Side-chain replacements in a minibinder against a GCN5-related N-acetyltransferase

The target is a GCN5-related N-acetyltransferase from an unclassified Clostridium.

Target sequence: MFDLRYATHKDYNFLYELNKITMLKYIEKIWGWEENIQQKFFGDKFSHEKYKIIVYDDVDIGVVAVSTNDNSIFIEIIEILPEYQSKGIGTEIISKIIADSKNKNYSRVWLQVFKMNPAKKLYDRLGFLTKSETETHYIMELNLK

Starting binder sequence: MKITKEWKRLRVIYKGESYLLYLNKKKAQGVLIDKDTGEVVEEAYNKEEVMELIAKYLQGAQI

Predicted structure:
């Protein structure tokens, strides 16, 4: 029951606040969060072309950006507002990405997720396997062959 | 910039490529090194630059 639309420049404030609410706790553990600096950096690098807005029941709830390389789909970013998490919506979105990737003959979907993020269990249930890790993330992939 | 053993090291994945991010909070400095080539990709010389470096290269699928 979700849809995707391309982001526009009008989505800037939504995308900033979404990134803040989903990433602040991880960034604080690594170094710290300073609002003015984070706003400046986000504004300087903002490029709406790669983002699609996740819309659920006519409400903007998140963002996704994927890229392709070597017949693989890499989920660069996926973020969902906390009040829409743990309701099966993430499963719907990732399942759609998987199905579309199969239909286009991609060989795998891969991603990285913070080790402390409960979404790891969602990816496990969808058949993703942890192939490696960094200090902060699990690197997970799903073979589509 | 001279990286020593006291620097915090993180491996980061950005656009499918692997990098090493070295951080020194006391000096407010950071260095990003391409893991495959060993080349310095970016340097940060103050707190603002370090925080921008972290924000740029630390991403993921967070749902």
């Amino acid at each position: 029951m979700f849809d995707l639309r391309y982001a526009t420049h009008k989505d800037y404030n939504f995308l900033y606040e979404l990134n803040k609410i989903t990433m602040l706790k991880y960034i604080e553990k690594i170094w710290g969060w300073e609002e003015n600096i984070q706003q400046k950096f986000f504004g300087d690098k903002f490029s709406h072309e790669k983002y699609k807005i996740i819309v659920y029941d006519d409400v903007d709830i998140g963002v996704v950006a994927v890229s392709t390389n070597d017949n693989s789909i890499f989920i660069e970013i996926i973020e969902i507002l906390p009040e829409y998490q743990s309701k099966g919506i993430g499963t719907e979105i990732i399942s759609k990405i998987i199905a579309d990737s199969k239909n286009k003959n991609y060989s795998r979907v891969w991603l990285q997720v913070f080790k402390m993020n409960p979404a790891k269990k969602l990816y496990d249930r969808l058949g993703f396997l942890t192939k490696s890790e960094t200090e902060t993330h699990y690197i997970m992939e799903l073979n589509l062959k | 910039m001279k990286i020593t053993k006291e620097w915090k090291r993180l491996r980061v994945i950005y656009k499918g490529e692997s990098y090493l991010l070295y951080l020194n909070k006391k000096k407010a400095q950071g260095v990003l090194i391409d893991k495959d080539t060993g080349e310095v990709v970016e340097e940060a010389y103050n707190k603002e630059e370090v925080m921008e470096l972290i924000a740029k290269y630390l991403q993921g699928a967070q749902i």

Every structure and binding outcome described here is a computational prediction, not a measurement.

The first step changes binder arginine 11 to lysine and isoleucine 54 to methionine. Arg11 lies against target Thr134 and makes a backbone hydrogen bond to Glu135, while Ile54 touches target Ile30 and Trp31. The pair comes out behind in the prediction, so the starting sequence remains the working design. The variant cannot be placed reliably on the target, which leaves the cause open.

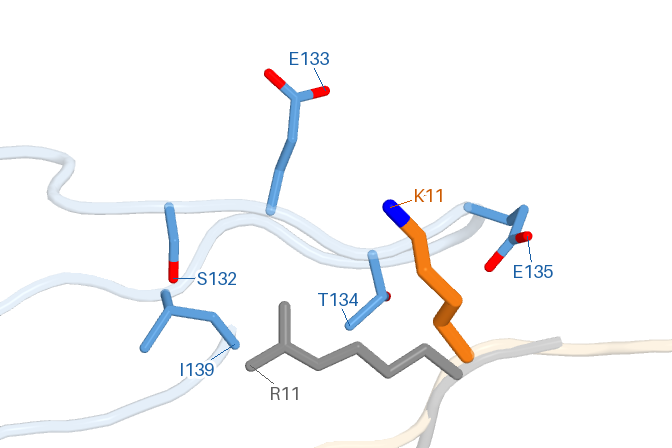
Arginine 11 to lysine, with the old side chain in gray, the new one in orange, and target residues including Thr134 and Glu135 in blue. Each close-up shows one of several predicted models, with close polar atoms joined by dashes; the discussion ignores those that don't recur across predictions.

Step 2 changes binder alanine 55 to serine and glycine 60 to alanine. Ala55, in the helix, touches target Phe41; Gly60, in the C-terminal strand, only grazes target Glu76, Ile77, Ile78 and Gln112. The modelled interaction gets stronger, and both replacements are kept. Ser55 hydrogen-bonds to target Gln38 and, through its backbone, Lys45, while Ala60 pairs backbones with target Ile78 and meets Phe114. Either the added hydroxyl or a better-ordered strand could account for the gain.

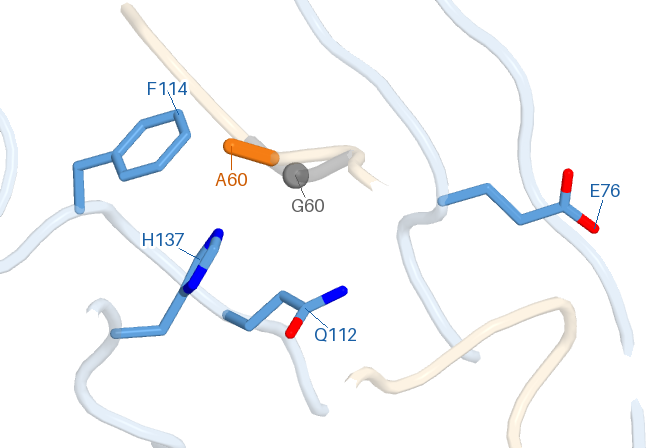
Glycine 60 to alanine, with target Glu76, Gln112, Phe114 and His137.

Step 3 changes binder glutamine 59 to asparagine and alanine 60 to valine. Gln59 touches target Ile77 and makes backbone hydrogen bonds to Gln112 and His137, next to the pairing of Ala60 with target Ile78. This variant is predicted to bind much more weakly. Asn59 turns to target Asn19 and Met23, and Val60 meets target Gln112 and His137 without the backbone pairing. One or both replacements probably displace this segment.

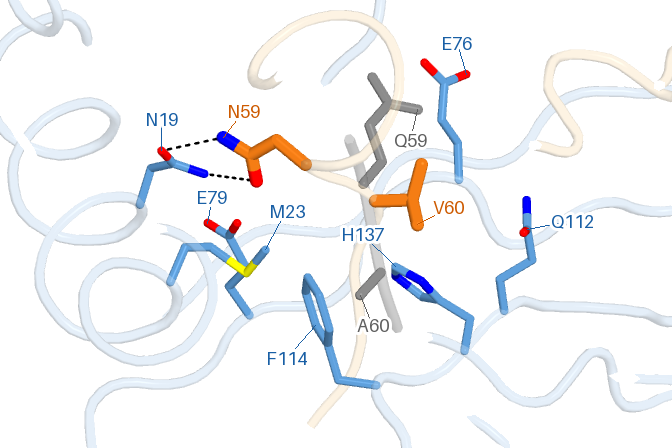
Glutamine 59 to asparagine and alanine 60 to valine, with target Asn19, Met23, Gln112 and His137.

In step 4, the binder's tyrosine 14 goes to asparagine and alanine 61 to histidine. Tyr14 has no lasting target contact, whereas Ala61 sits against target Leu111 and Tyr123 and pairs backbones with Gln112. The result falls far behind in the prediction. Asn14 scarcely reaches the target. His61 gains contacts with target Ile75, Ile78 and Asn117 but loses the Gln112 pairing, suggesting that the ring shifts the strand, although removing Tyr14 may also matter.

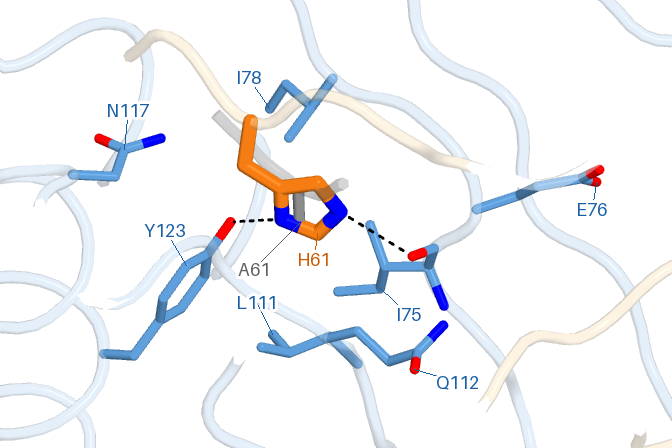
Alanine 61 to histidine, with target Ile75, Leu111, Gln112 and Tyr123.

Step 5 changes binder serine 55 to threonine and glutamine 62 to leucine. Ser55 bonds to target Gln38 and Lys45; Gln62 hydrogen-bonds to target Thr22, Ile78 and Asn117 and touches Tyr26 and Phe114. The modelled interaction gets much weaker. Thr55 rests on target Phe41 without the Gln38 bond. Leu62 adds contacts with target Met23 and Glu79 but has no amide for Thr22 and Asn117. Lost polar contacts at either position may be responsible.

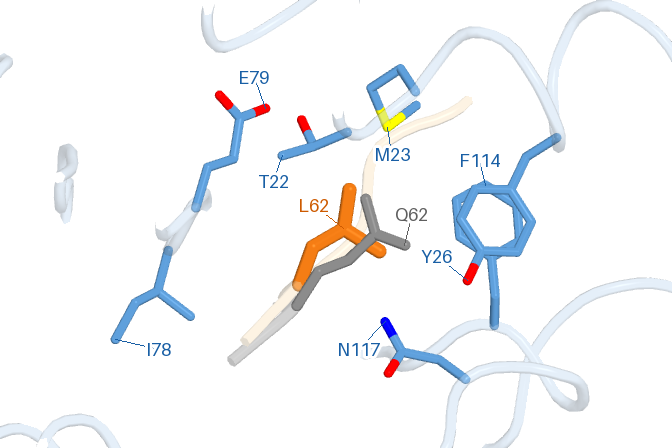
Glutamine 62 to leucine, with target Thr22, Met23, Phe114 and Asn117.

Step 6 changes binder arginine 11 to proline, at the strand position that meets target Thr134 and Glu135. Predicted binding is weaker. Pro11 still touches Thr134, but the backbone bond to Glu135 disappears, along with the contacts that binder Arg9 and Leu10 make to that glutamate. Proline lacks an amide hydrogen and fits strands poorly, which plausibly explains these losses.

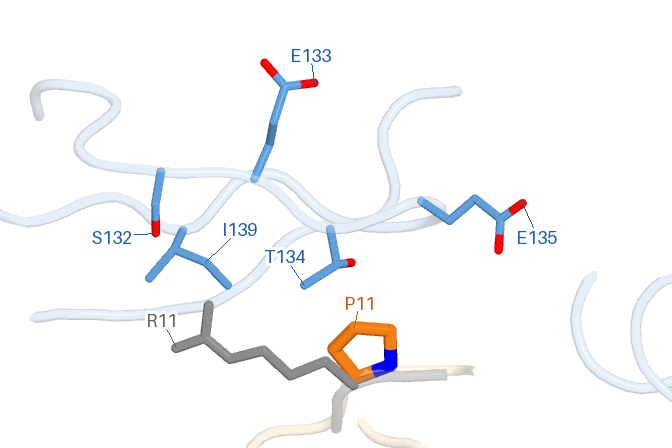
Arginine 11 to proline, with target Thr134, Glu135 and Ile139.

In step 7, binder alanine 60 goes to serine, where the alanine pairs with target Ile78 and touches Phe114. The variant comes out behind in the prediction. Ser60 hydrogen-bonds to the backbone of target Gln112 and Phe114 and gives up Ile78. Since the valine variant also loses this pairing, a side chain larger than methyl appears hard to fit without moving the strand.

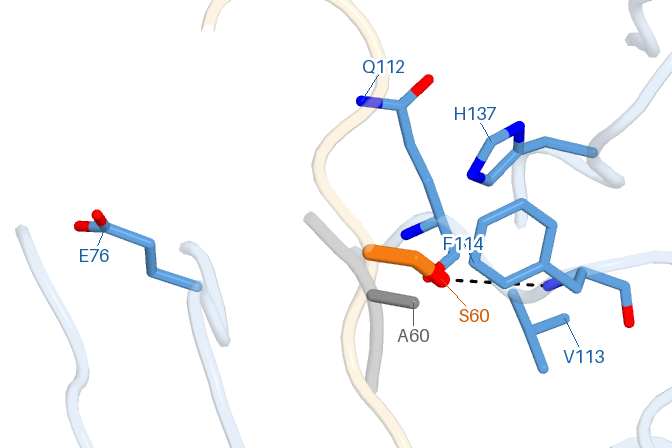
Alanine 60 to serine, with target Gln112, Val113 and Phe114.

Step 8 changes binder lysine 25 to leucine. This loop lysine lies against target Trp31 and hydrogen-bonds to its backbone. The design is predicted to bind far more weakly. No dependable bound arrangement emerges, so new contacts cannot be assigned. Lysine may suit the site because it offers both a hydrocarbon stem for the ring and a hydrogen-bonding tip, which leucine lacks.

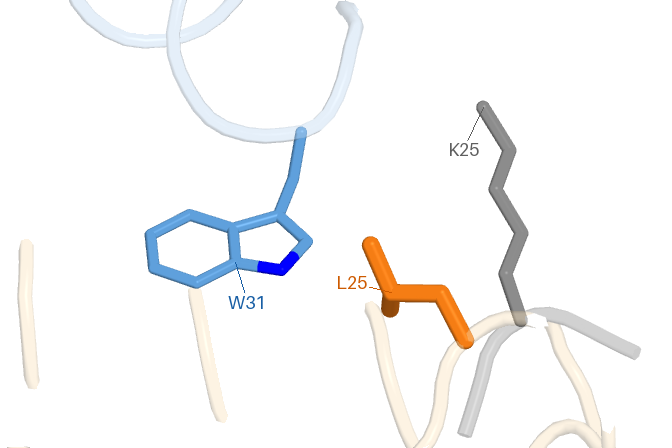
Lysine 25 to leucine, with target Trp31.

Step 9 changes binder lysine 15 to arginine, in a loop where the lysine only brushes target Ser67, Phe74 and Glu76. The design is predicted to bind more tightly, and Arg15 joins the working design. Its own contact does not explain this, as it sits near the similarly charged target Lys50. The benefit may be indirect: binder Glu52 gains a salt bridge to target Lys45, and binder Ser55 and Lys56 settle against target Phe41.

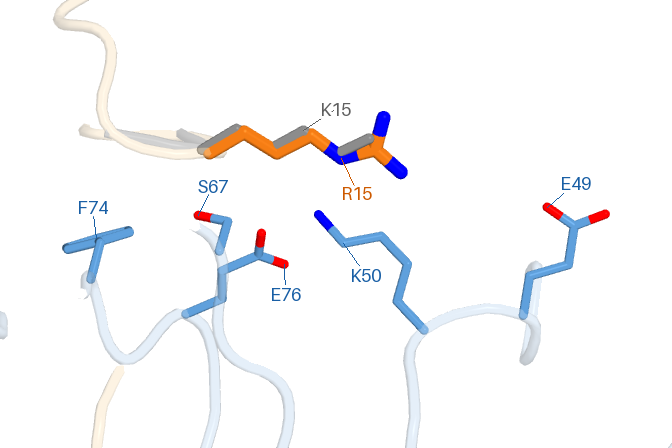
Lysine 15 to arginine, with target Lys50, Ser67, Phe74 and Glu76.

Step 10 changes binder isoleucine 54 to valine, shortening a helix side chain that rests on target Trp31. The modelled interaction weakens. Val54 still reaches Trp31, but binder Arg9, Leu10 and Leu58 lose contacts with target Glu135, Ile30 and Met23, respectively. Removing one carbon may loosen the surrounding packing in this sequence.

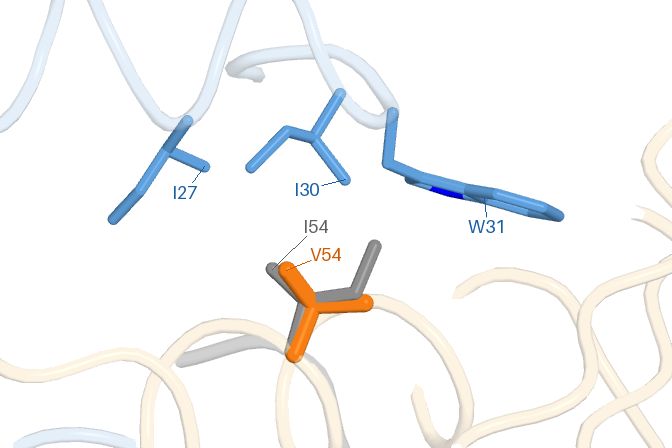
Isoleucine 54 to valine, with target Ile27, Ile30 and Trp31.

In step 11, binder serine 55 goes to methionine. The serine hydrogen-bonds to target Gln38 and touches Phe41. The prediction puts this variant far behind. Met55 reaches target Ile27, Trp33, Gln38 and Phe41, but the hydrogen bond is gone and binder Met51 loses target Trp33. The longer side chain probably disturbs how the helix sits, despite touching more of the target.

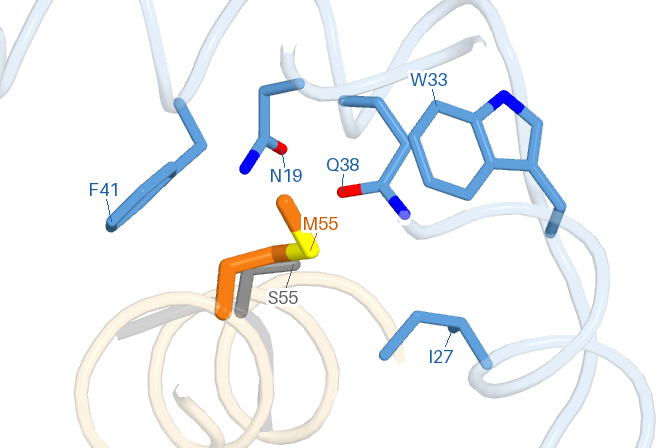
Serine 55 to methionine, with target Ile27, Trp33, Gln38 and Phe41.

Step 12 changes binder alanine 61 to methionine, where the alanine touches target Leu111 and Tyr123 and pairs with Gln112. Much weaker binding is predicted. Like histidine before it, Met61 reaches target Ile75, Ile78 and Asn117 while losing the Gln112 backbone pairing. As a single replacement, it supports the inference that the strand needs a small residue here.

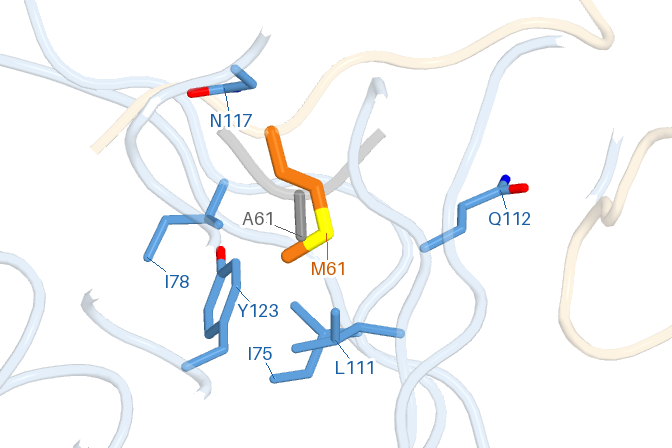
Alanine 61 to methionine, with target Ile75, Ile78, Leu111 and Gln112.

Step 13 changes binder lysine 47 to arginine. Lys47, in the helix, both lies against target Glu34 and forms a salt bridge with it. The modelled interaction becomes much weaker. Arg47 keeps the bridge without the packing, and binder Glu52 loses target Lys45 and nears the negatively charged Asp44. Charge alone seems insufficient, and the broader arginine tip may shift the helix.

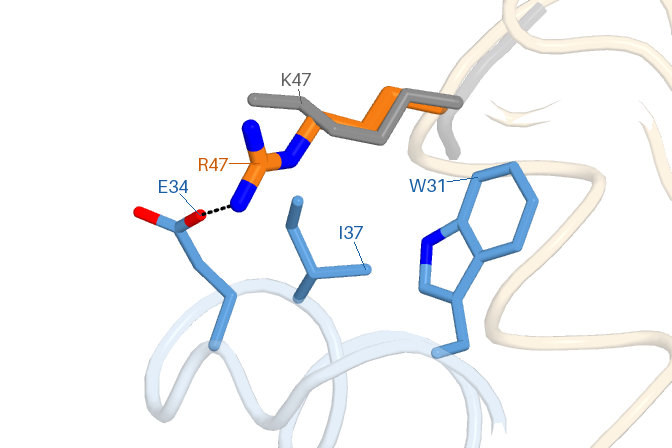
Lysine 47 to arginine, with target Trp31, Glu34 and Ile37.

In step 14, binder asparagine 24 goes to valine, at a strand position with only marginal contact to target Trp31. The variant comes out far behind in the prediction. Val24 is just as peripheral. The salt bridge from binder Glu52 to target Lys45 is lost, but the local contacts do not explain so large an effect.

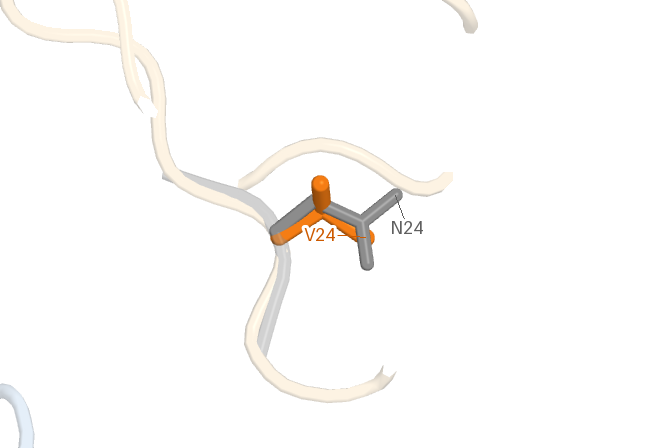
Asparagine 24 to valine, with no target residue close enough to be drawn.

Step 15 changes binder glycine 16 to isoleucine and lysine 25 to tyrosine. Gly16 skims target Asn69, Phe74 and Trp110, and Lys25 holds target Trp31. Together they give far weaker predicted binding. Ile16 now presses against the residues the glycine skimmed. Tyr25 stays on Trp31 but bonds to the backbone of target Ile30, which binder Lys8 releases. Either lost loop flexibility or the rearranged hydrogen bonds could be the cause.

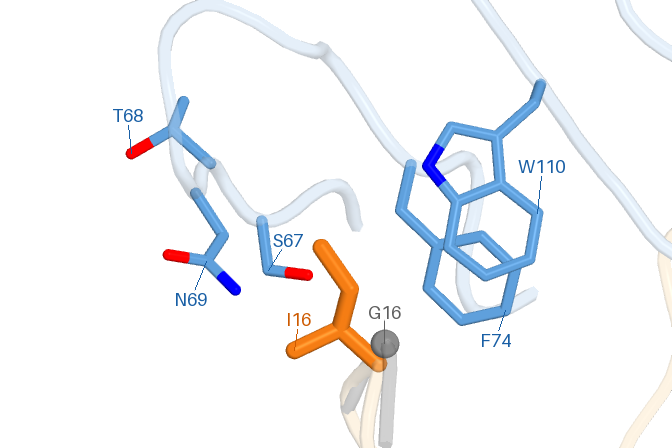
Glycine 16 to isoleucine, with target Asn69, Phe74 and Trp110.

Step 16 changes binder arginine 15 to glutamine, removing the positive charge near target Lys50. The variant trails the working design in the prediction. Gln15 makes a backbone hydrogen bond to target Glu76, but binder Ala61 loses packing with target Leu111 and Tyr123, and binder Gln62 with target Thr22. Any advantage of arginine again appears indirect.

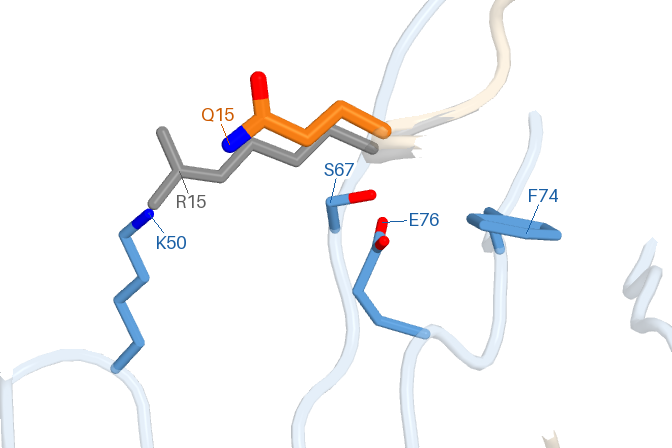
Arginine 15 to glutamine, with target Lys50, Phe74 and Glu76.

Step 17 changes binder asparagine 24 to aspartate and lysine 56 to glutamate. Asn24 hardly reaches target Trp31, and Lys56 leans on target Phe41. The modelled interaction gets weaker. Both new residues keep those contacts, but binder Glu52 loses its bridge to target Lys45, and binder Ala61 its packing with target Tyr123. The added negative charge may contribute, though the two effects cannot be separated.

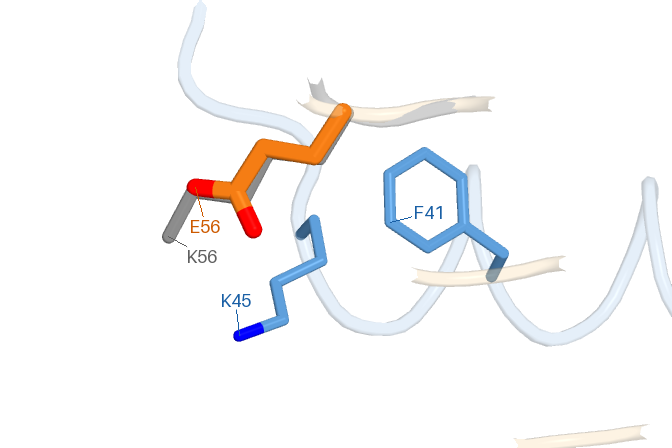
Lysine 56 to glutamate, with target Phe41 and Lys45.

Step 18 changes binder methionine 51 to glutamate and isoleucine 54 to valine. Met51 lies among target Trp31, Trp33, Glu34 and Ile37, and Ile54 also touches Trp31. The pair comes out ahead in the prediction, and both are carried forward. Val54 stays on Trp31, while Glu51 keeps the methionine's contacts and adds hydrogen bonds to target Gln38 and the Glu34 backbone. Because Val54 alone falls behind, the glutamate is the likely source of the gain, although it is never tested without the valine.

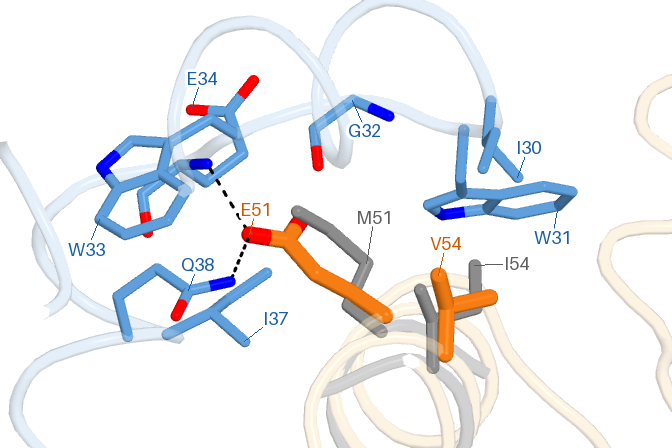
Methionine 51 to glutamate and isoleucine 54 to valine, with target Trp31, Trp33, Glu34 and Gln38.

Step 19 changes binder glutamate 48 to glycine and glutamine 59 to alanine. Their side chains touch target Ile37 and Ile77, respectively. The variant is predicted to bind more weakly. Gly48 nearly loses Ile37, and Ala59 keeps its backbone bonds to target Gln112 and His137 but no longer reaches Ile77. Reduced packing at either site, or glycine's tendency to destabilize helices, could explain this.

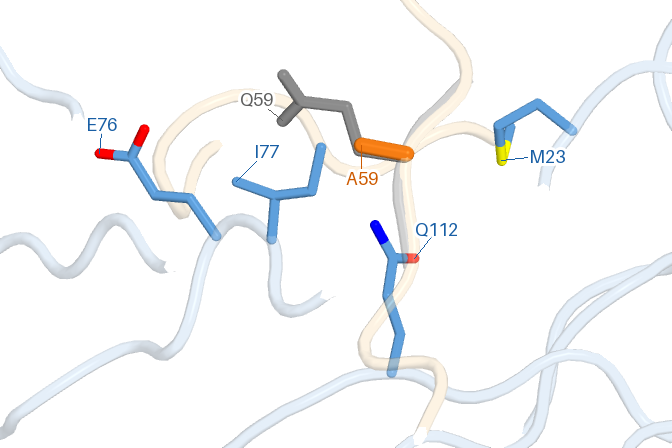
Glutamine 59 to alanine, with target Met23, Glu76, Ile77 and Gln112.

The best design overall is the working design from step 18. It carries Arg15, Glu51, Val54, Ser55 and Ala60, and comes out far ahead of the starting binder in the prediction, with a confidently modelled interface.

Final binder sequence: MKITKEWKRLRVIYRGESYLLYLNKKKAQGVLIDKDTGEVVEEAYNKEEVEELVSKYLQAAQI

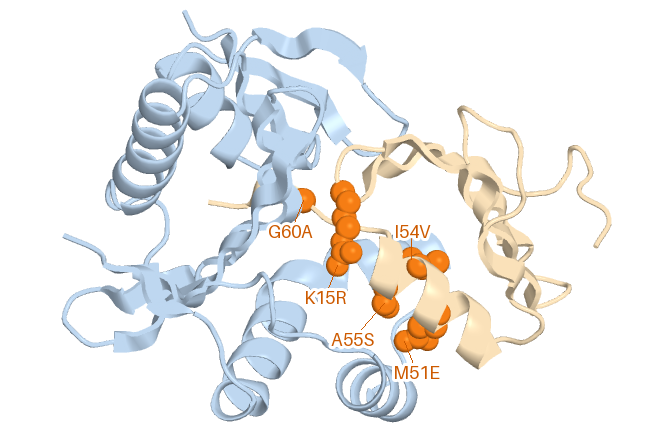
The whole final complex, with the target in pale blue, the binder in pale orange, and side chains that differ from the start as orange spheres.

Against this target, the predictions favor a binder whose C-terminal strand pairs backbones with target Ile78 and Gln112. Alanine is preferred at binder positions 60 and 61, and Gln62 supplies an amide for target Thr22 and Asn117. Hydrophobic residues flank the strand: binder Leu58 covers target Met23, Tyr26, Ile27, Ile30 and Phe114, and binder Ile63 meets target Ile78, Ile80, Ile94 and Tyr123, although neither is varied.

Along the binder helix, the favored residues combine packing with polar bonds. Glu51 and the small Ser55 both engage target Gln38, while Lys47 and Glu52 form salt bridges with target Glu34 and Lys45. Target Trp31 is surrounded by binder Leu23, Val50, Glu51 and Val54, with Lys25 bonding to its backbone. In the binder's first strand, Arg9 and the Arg11 backbone hold target Glu135, and Ile13 lies against target Phe74, Trp110 and Ile139. Binder Arg15 and Asn24 are also preferred, for reasons their contacts do not reveal.

The predictions disfavor proline at binder position 11, leucine at 25, arginine at 47, and larger side chains at 55, 60 or 61. Variants that gain side-chain contacts at the cost of the strand pairing or the Ser55 hydrogen bond consistently come out behind.